Student: How does a binder grip a surface where acidic side chains, which are costly to strip of water, sit among oily ones that gain from being covered? That is the problem at this site on a DUF6960 family protein from Deinococcus.

The target sequence is: MEKVRRFGLYPWFEEHGVHLVHSDDLDAWRALGPYGRVFELLGEEGEYLALGYGDQIFWVRPELWRELRDVPFGVGDRVQTQDRIEGIIYEALWHHQHEQAFYLILKQGRRTTKRYSKYDLT

The starting binder, a nanobody, is: EVQLVESGGGLVQPGGSLRLSCAASGSSFSKAFLAWYRQAPGKGRELVAGIDKGGRTVYADSVKGRFTISRDNAKNTLYLQMNSLRPEDTAVYYCAFFVYSEVTGATFRYWGQGTLVTVSS

Predicted structure:
Amino acid sequence: MEKVRRFGLYPWFEEHGVHLVHSDDLDAWRALGPYGRVFELLGEEGEYLALGYGDQIFWVRPELWRELRDVPFGVGDRVQTQDRIEGIIYEALWHHQHEQAFYLILKQGRRTTKRYSKYDLT
Amino acid sequence: EVQLVESGGGLVQPGGSLRLSCAASGSSFSKAFLAWYRQAPGKGRELVAGIDKGGRTVYADSVKGRFTISRDNAKNTLYLQMNSLRPEDTAVYYCAFFVYSEVTGATFRYWGQGTLVTVSS
């Protein structure tokens, strides 16, 4: 079939080195806290991957990239919950023990704290 | 509220050029990640090119060297210059606009209506 959106993890801590992150992005990267977040791979240019998380783009070296399968949604996506209410994903996170993504949803202008899986959303 | 209007599509011969434009309404253009996607008949929507708020770009391998994405923040307009067009570039092209709302604390992805590009003899 056609190209699909690609998602993955970048399990970075300071001890891995700041050289792995483009210097222009380092402050935003630290503020985000990348560990445990599900990024979208937008592409590659030179020695960098372009990782998206909502409206933020981070240019990182490929060494820590871990691509995931079966991830259908990312931050910013409009989705519908089982009660037929539309929401917008504001966080996409990885549950390491269950090995699947879970999402936090903005509903009716308010951030909610329920954790949704791909099976809870359309 | 953001509205996106694409223009510049049409019929062009192989080897030709087109320039697509995407006019955006709203005040968040300069802070947004902007992108062009395309969807060929019977295929999924794929990223063609993206440009972040700092002007850094990413391209699909199939268009590198032929297409150039650019943004004009003063005119709230995103561009895609397409050169050396081939029949496989035939698709509906969509602009996409990712913007963070401080009011809601969420990032929204907006799509335009699309503009058709047909590359054919």
């Amino acid at each position: 079939m056609e190209k699909v959106r690609r998602f993955g993890l970048y399990p970075w801590f300071e001890e891995h080195g700041v050289h792995l992150v483009h210097s222009d992005d380092l402050d935003a990267w630290r503020a985000l806290g990348p560990y445990g977040r599900v990024f979208e791979l937008l592409g590659e240019e030179g020695e960098y991957l372009a990782l998206g998380y909502g409206d933020q783009i981070f240019w990182v070296r490929p060494e820590l990239w871990r691509e995931l399968r079966d991830v259908p949604f990312g931050v910013g996506d409009r989705v519908q919950t089982q009660d037929r209410i539309e929401g917008i994903i504001y966080e996409a996170l990885w549950h390491h023990q269950h090995e699947q993504a879970f999402y936090l949803i903005l509903k009716q202008g308010r951030r909610t704290t329920k954790r949704y899986s791909k099976y809870d959303l359309t | 509220e953001v509205q996106l209007v694409e223009s510049g599509g049409g019929l062009v011969q192989p080897g030709g050029s087109l320039r697509l434009s995407c006019a955006a309404s709203g005040s968040s253009f300069s802070k947004a990640f902007l992108a062009w996607y395309r969807q060929a008949p019977g295929k999924g929507r794929e990223l063609v090119a993206g440009i972040d708020k700092g002007g850094r770009t990413v391209y699909a391998d199939s268009v590198k060297g032929r297409f150039t994405i650019s943004r004009d923040n003063a005119k709230n307009t995103l561009y895609l210059q397409m050169n050396s067009l081939r029949p496989e570039d035939t698709a509906v092209y969509y602009c996409a606009f990712f913007v963070y709302s401080e009011v809601t604390g969420a990032t929204f992805r907006y799509w335009g209506q699309g503009t058709l590009v047909t590359v054919s003899s």

Tutor: The site lies mostly on strands and loops, with a short acidic stretch of helix. Every structure and outcome here comes from computation, not from experiment. Numbering is sequential along each chain, with no antibody scheme. Each variant is compared with the parent sequence, meaning the best design so far.

Student: The binder's Gly54, in CDR2, has no steady contact with the target. What happens to predicted binding with Gly54Lys?

Tutor: It improves, so this becomes the parent sequence. The lysine hydrogen-bonds to the backbone of target Asp24. Its positive charge probably also suits the acidic patch formed by Asp24 and Asp25.

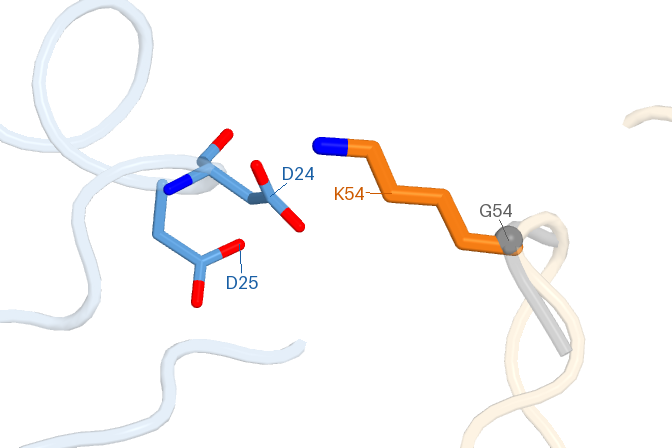
Gly54Lys near target Asp24 and Asp25, with the old side chain gray, the new one orange and target residues blue. In every panel, a dashed line is a polar contact in that particular model; a bond that most other predictions lack is treated as absent in the text.

Student: Val58, also in CDR2, rests against target Leu42, Gly43 and Trp59. Is Val58Tyr predicted to bind worse than the parent sequence?

Tutor: Yes, worse, and valine stays. The complex has no reliable modelled arrangement, so the cause is uncertain. Something about tyrosine, perhaps its hydroxyl, may sit badly on this largely nonpolar patch.

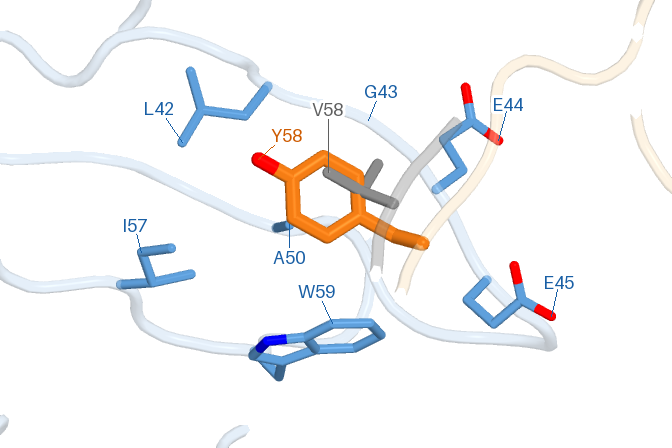
Val58Tyr with target Leu42, Gly43, Glu45, Ala50 and Trp59.

Student: The binder's Arg56 forms a salt bridge with target Asp25 and lies against Trp59. Does Arg56Val make the binder stickier in the model?

Tutor: No, much less sticky, and no convincing pose emerges. Arginine offers both a charge for the aspartate and a long, flat-ended side chain for the indole ring. Valine presumably replaces neither.

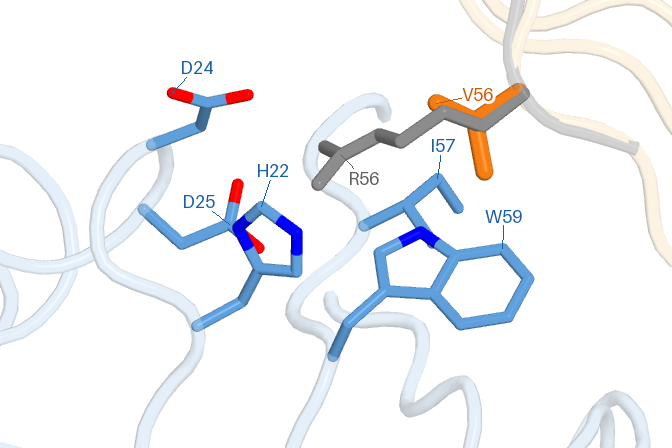
Arg56Val, laid onto the parent's pose, with target Asp24, Asp25 and Trp59.

Student: In CDR3, Thr107 touches target Gly54 and Asp55, hydrogen-bonding to the aspartate's backbone and side chain. Is Thr107Tyr expected to bind more tightly or more loosely?

Tutor: Far more loosely, with no dependable placement on the target. Threonine holds its hydroxyl close to the main chain, which seems to suit this tight contact. Tyrosine's is at the far end of a bulky ring.

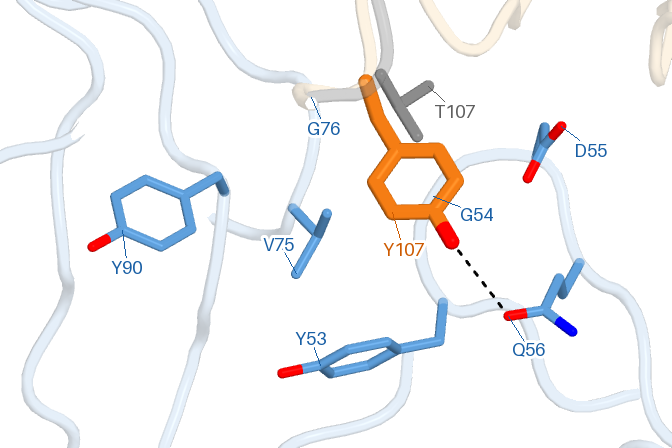
Thr107Tyr with target Tyr53, Gly54, Asp55 and Gln56.

Student: Phe33 in CDR1 covers target Leu42 and Ile57. What does Phe33Ile do to predicted binding?

Tutor: Binding gets much weaker, and the pose becomes uncertain. Being hydrophobic is apparently not enough. Isoleucine is shorter and branches next to the backbone, so it may fail to reach across the patch.

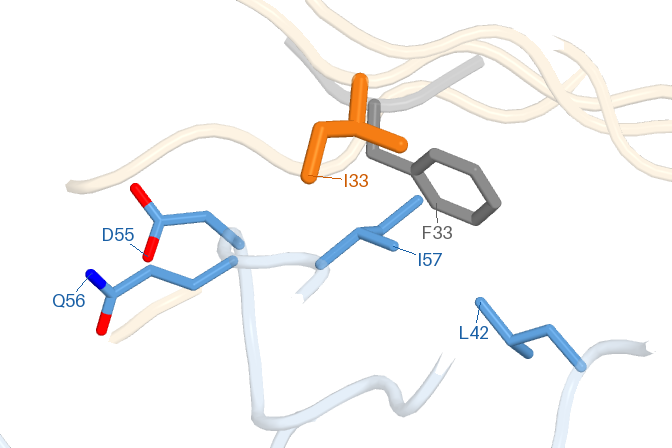
Phe33Ile with target Leu42, Asp55 and Ile57.

Student: Take the same phenylalanine, still over target Leu42 and Ile57. Is Phe33Gly computed to be a worse binder?

Tutor: Yes, far worse, again without a trustworthy pose. Removing the side chain probably leaves that oily surface uncovered and may loosen CDR1 too. Phenylalanine stays.

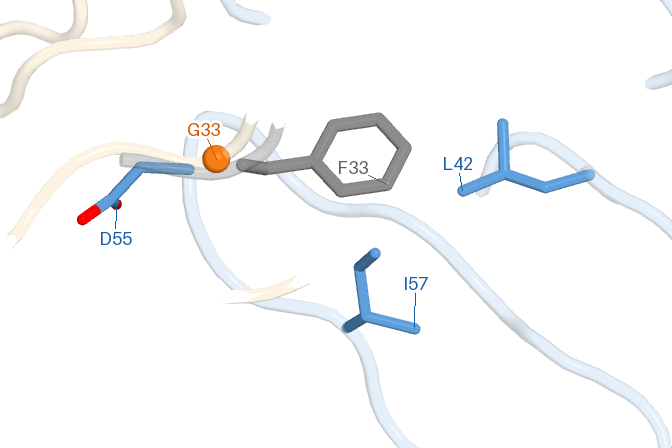
Phe33Gly with target Leu42, Asp55 and Ile57.

Student: Arg109 in CDR3 has a salt bridge to target Asp77, but sits near the like charge of target Arg5. Should Arg109Tyr be stickier?

Tutor: No, it is predicted to be less sticky. The tyrosine settles against target Gly54, Val75, Gly76, Ile88 and Leu106, and the binder shifts. Its Phe33 gains contact with target Asp55, but its Thr104, Thr107 and Phe108 lose contact with target Leu106, Gly54 and Ile88, respectively. The new packing apparently cannot repay those losses and the missing salt bridge.

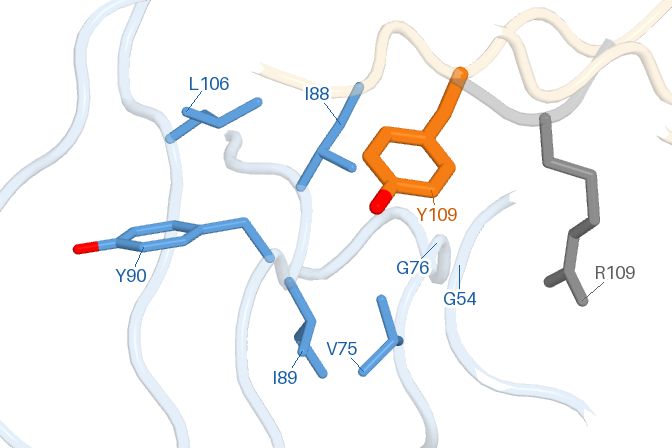
Arg109Tyr with target Gly54, Val75, Gly76, Ile88 and Leu106.

Student: Back at the binder's Phe33, on target Leu42 and Ile57, does the model have Phe33Met binding more tightly or more loosely?

Tutor: Neither; it binds about as well, and the parent sequence stands. Methionine keeps target Ile57 and trades Leu42 for Asp55. Elsewhere, binder Val58 meets target Ala50, while Thr107 drops a hydrogen bond to Asp55. A long, flexible nonpolar chain seems to supply the reach that isoleucine and glycine lack.

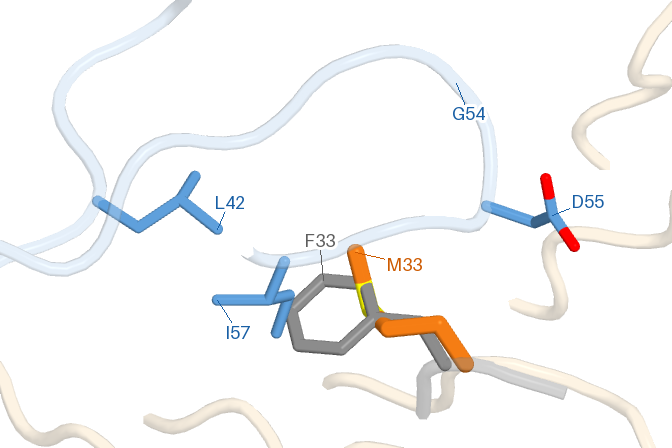
Phe33Met with target Leu42, Asp55 and Ile57.

Student: Thr104 in CDR3 leans on target Leu106. What is the expected effect of Thr104Val?

Tutor: Binding improves greatly, and the substitution joins Gly54Lys in the parent sequence. Valine touches the same leucine, so the contacts alone don't explain the size of the gain. It has nearly threonine's shape, with a methyl replacing the hydroxyl, and probably avoids burying a polar group against a hydrocarbon.

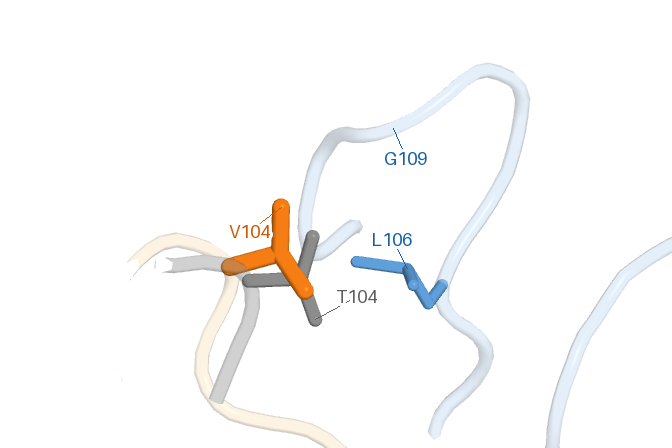
Thr104Val with target Leu106 and Gly109.

Student: Phe98, another CDR3 residue, lies against target Asp55. Is Phe98Ala worse in the predictions?

Tutor: Yes, it is worse. Alanine only grazes target Gly54 and Asp55, and binder Ala106 comes off target Leu106. A new salt bridge from binder Arg109 to target Glu40 does not make up the difference. The ring may both fill space and brace CDR3.

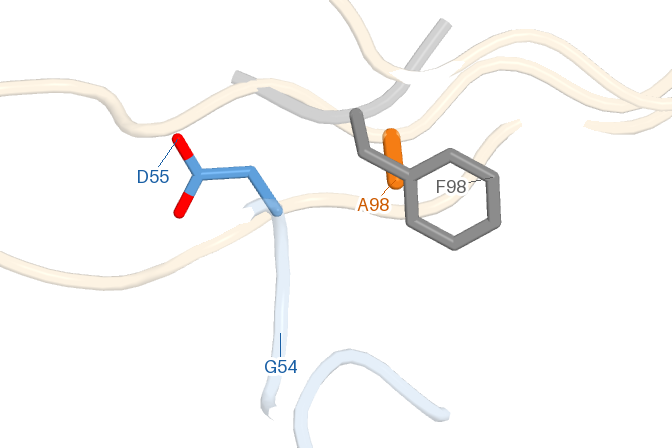
Phe98Ala with target Gly54 and Asp55.

Student: The binder's Phe108 sits on target Ile88. Does Phe108Gly come out stickier in the model?

Tutor: No, less sticky. Glycine just brushes target Gly76. Binder Lys54 gains a salt bridge to target Asp25, Val58 trades target Leu42 for Trp59, and Arg109 bonds backbone to backbone with target Gly76, while Thr107 loses its bond to the Asp55 backbone. Uncovering Ile88 and loosening the loop plausibly outweigh the gains.

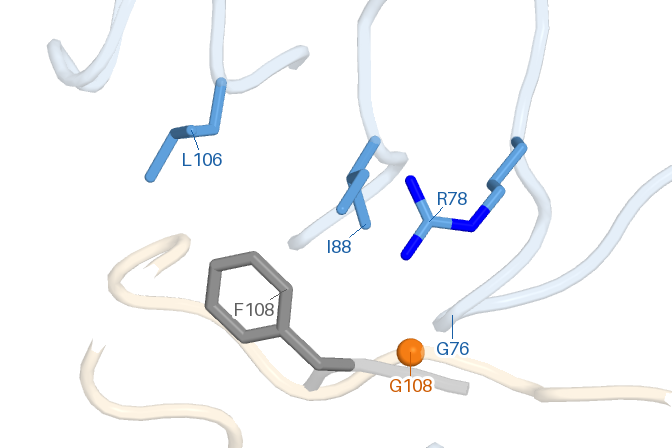
Phe108Gly with target Gly76, Arg78, Ile88 and Leu106.

Student: Binder Arg109 still pairs with target Asp77, close to Arg5. Is Arg109Asn predicted to hold more tightly or more loosely?

Tutor: More loosely. Asparagine hydrogen-bonds to Asp77 and nestles against target Gly76 with a backbone-to-backbone bond, but binder Thr107 loses its bond to the Asp55 backbone. Since both neutral replacements fall short, the salt bridge seems worth more than relief from the nearby positive charge.

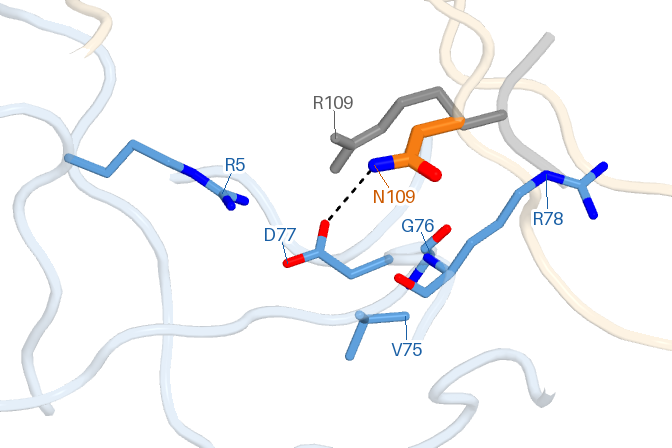
Arg109Asn with target Arg5, Gly76 and Asp77.

Student: The binder's Val58 now touches target Leu42, Gly43 and Ala50. What happens to modelled binding with Val58Phe?

Tutor: It improves, and phenylalanine enters the parent sequence. The ring spreads over target Leu42, Glu45, Ala50 and Trp59, likely covering more nonpolar surface than valine can. There is room for an aromatic ring, then, which points to the hydroxyl as tyrosine's problem, although that variant has an earlier parent.

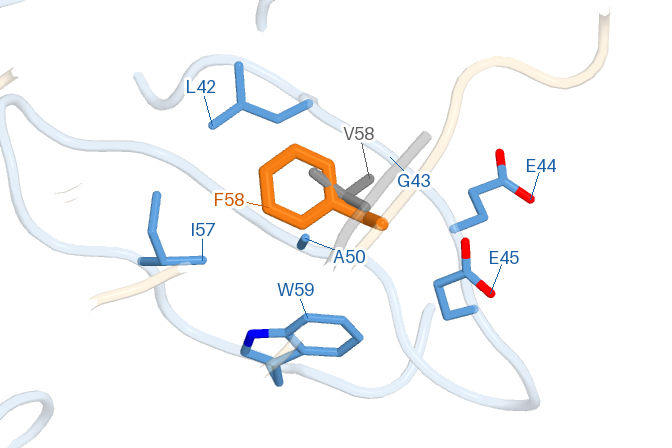
Val58Phe with target Leu42, Glu45, Ala50 and Trp59.

Student: Asp52 in CDR2 contacts target Ile57 and hydrogen-bonds to Trp59. Is Asp52Val expected to bind worse?

Tutor: Yes, much worse, with no credible pose. Valine might look suited to these hydrophobic neighbors, but tryptophan's ring NH is a hydrogen-bond donor, and valine's side chain cannot accept from it. The aspartate may also help shape CDR2.

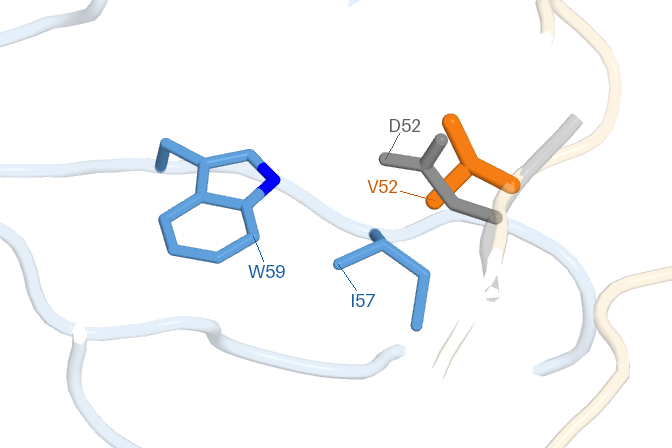
Asp52Val with target Ile57 and Trp59.

Student: Gly105 in CDR3 hydrogen-bonds through its backbone to target Arg111. Does Gly105Gln add predicted stickiness?

Tutor: No, it is about equally sticky, so glycine stays. The backbone bond survives, glutamine lies along Arg111, and binder Val104 reaches target Gly109. The useful interaction probably belongs to the main chain, with the extra contacts adding little.

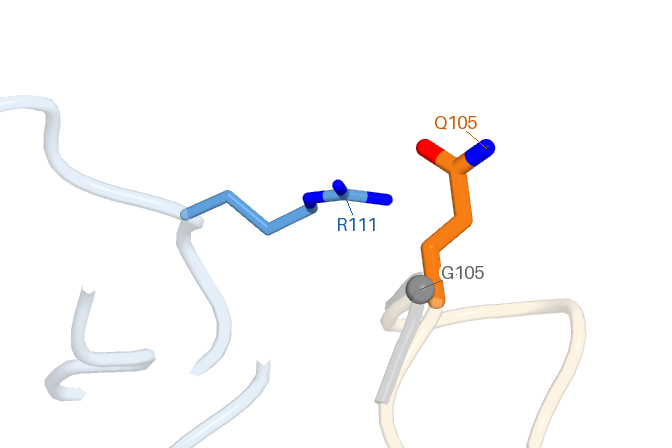
Gly105Gln with target Arg111.

Student: The binder's Thr57, in CDR2, scarcely reaches target Glu45 and Trp59. Is Thr57Val computed to bind more tightly or more loosely?

Tutor: Neither, and it is not kept. Valine is just as peripheral. Binder Lys54 swaps its hydrogen bond to target Asp24 for simple contact, and Thr107 loses a bond to Asp55. This is the same chemical change as Thr104Val, but it seems to pay only where the side chain presses on nonpolar surface.

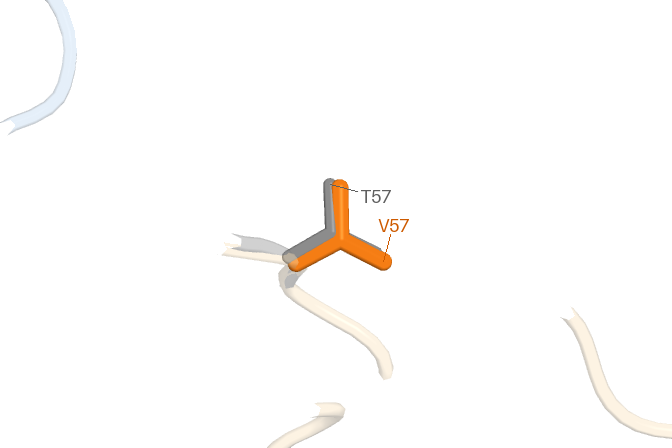
Thr57Val, with no target residue close enough to be drawn.

Student: Tyr100 in CDR3 hydrogen-bonds to target Arg111. How does predicted binding respond to Tyr100Ile?

Tutor: It gets much weaker. Isoleucine loses that bond and makes only glancing contact with target Asp55. Binder Val104 gains target Gly109, but Asp52 loses its bond to target Trp59, and Phe58 and Tyr59 lose their contacts with target Glu45. Changes that far away suggest the tyrosine helps seat the whole binder.

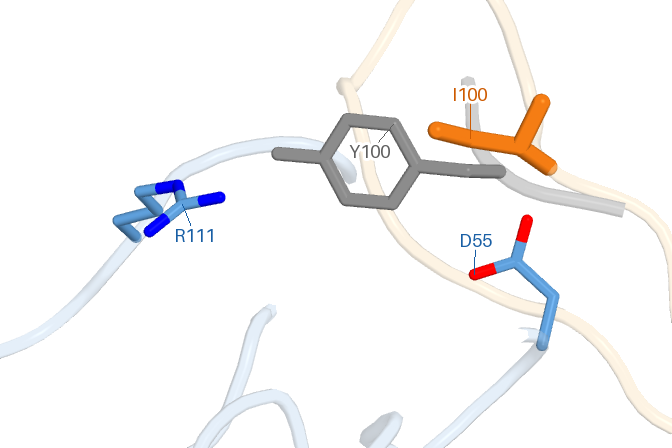
Tyr100Ile with target Asp55 and Arg111.

Student: Which design comes out best overall?

Tutor: The one carrying Gly54Lys, Thr104Val and Val58Phe. It is predicted to bind far better than the starting nanobody, with a confidently modelled interface.

Its sequence is: EVQLVESGGGLVQPGGSLRLSCAASGSSFSKAFLAWYRQAPGKGRELVAGIDKKGRTFYADSVKGRFTISRDNAKNTLYLQMNSLRPEDTAVYYCAFFVYSEVVGATFRYWGQGTLVTVSS

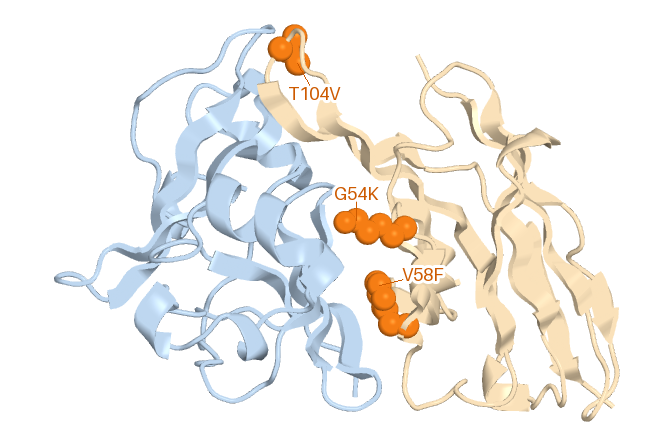
The final complex, with the target pale blue, the binder pale orange and the side chains that differ from the start as orange spheres.

Student: So what does this target want from a binder?

Tutor: The predictions favor well-fitted nonpolar cover on its hydrophobic patches. Around target Leu42, Ala50, Ile57 and Trp59, that means phenylalanine at binder position 58 and phenylalanine or methionine at 33. In CDR3, it means Val104 on target Leu106, Phe108 on Ile88, and the bulk of Phe98 beside Asp55.

They also favor specific polar partners: the binder's positive Lys54 and Arg56 by target Asp24 and Asp25, Arg109 at Asp77, Asp52 at Trp59, compact Thr107 at Asp55, and Tyr100 at Arg111. Binder positions 57 and 105 tolerate the substitutions tried, without benefit.

The changes to avoid, by these predictions, are shrinking the phenylalanines to glycine or alanine, putting isoleucine at 33 or tyrosine at 58 or 107, and giving up a salt bridge or side-chain hydrogen bond merely to add hydrophobic surface.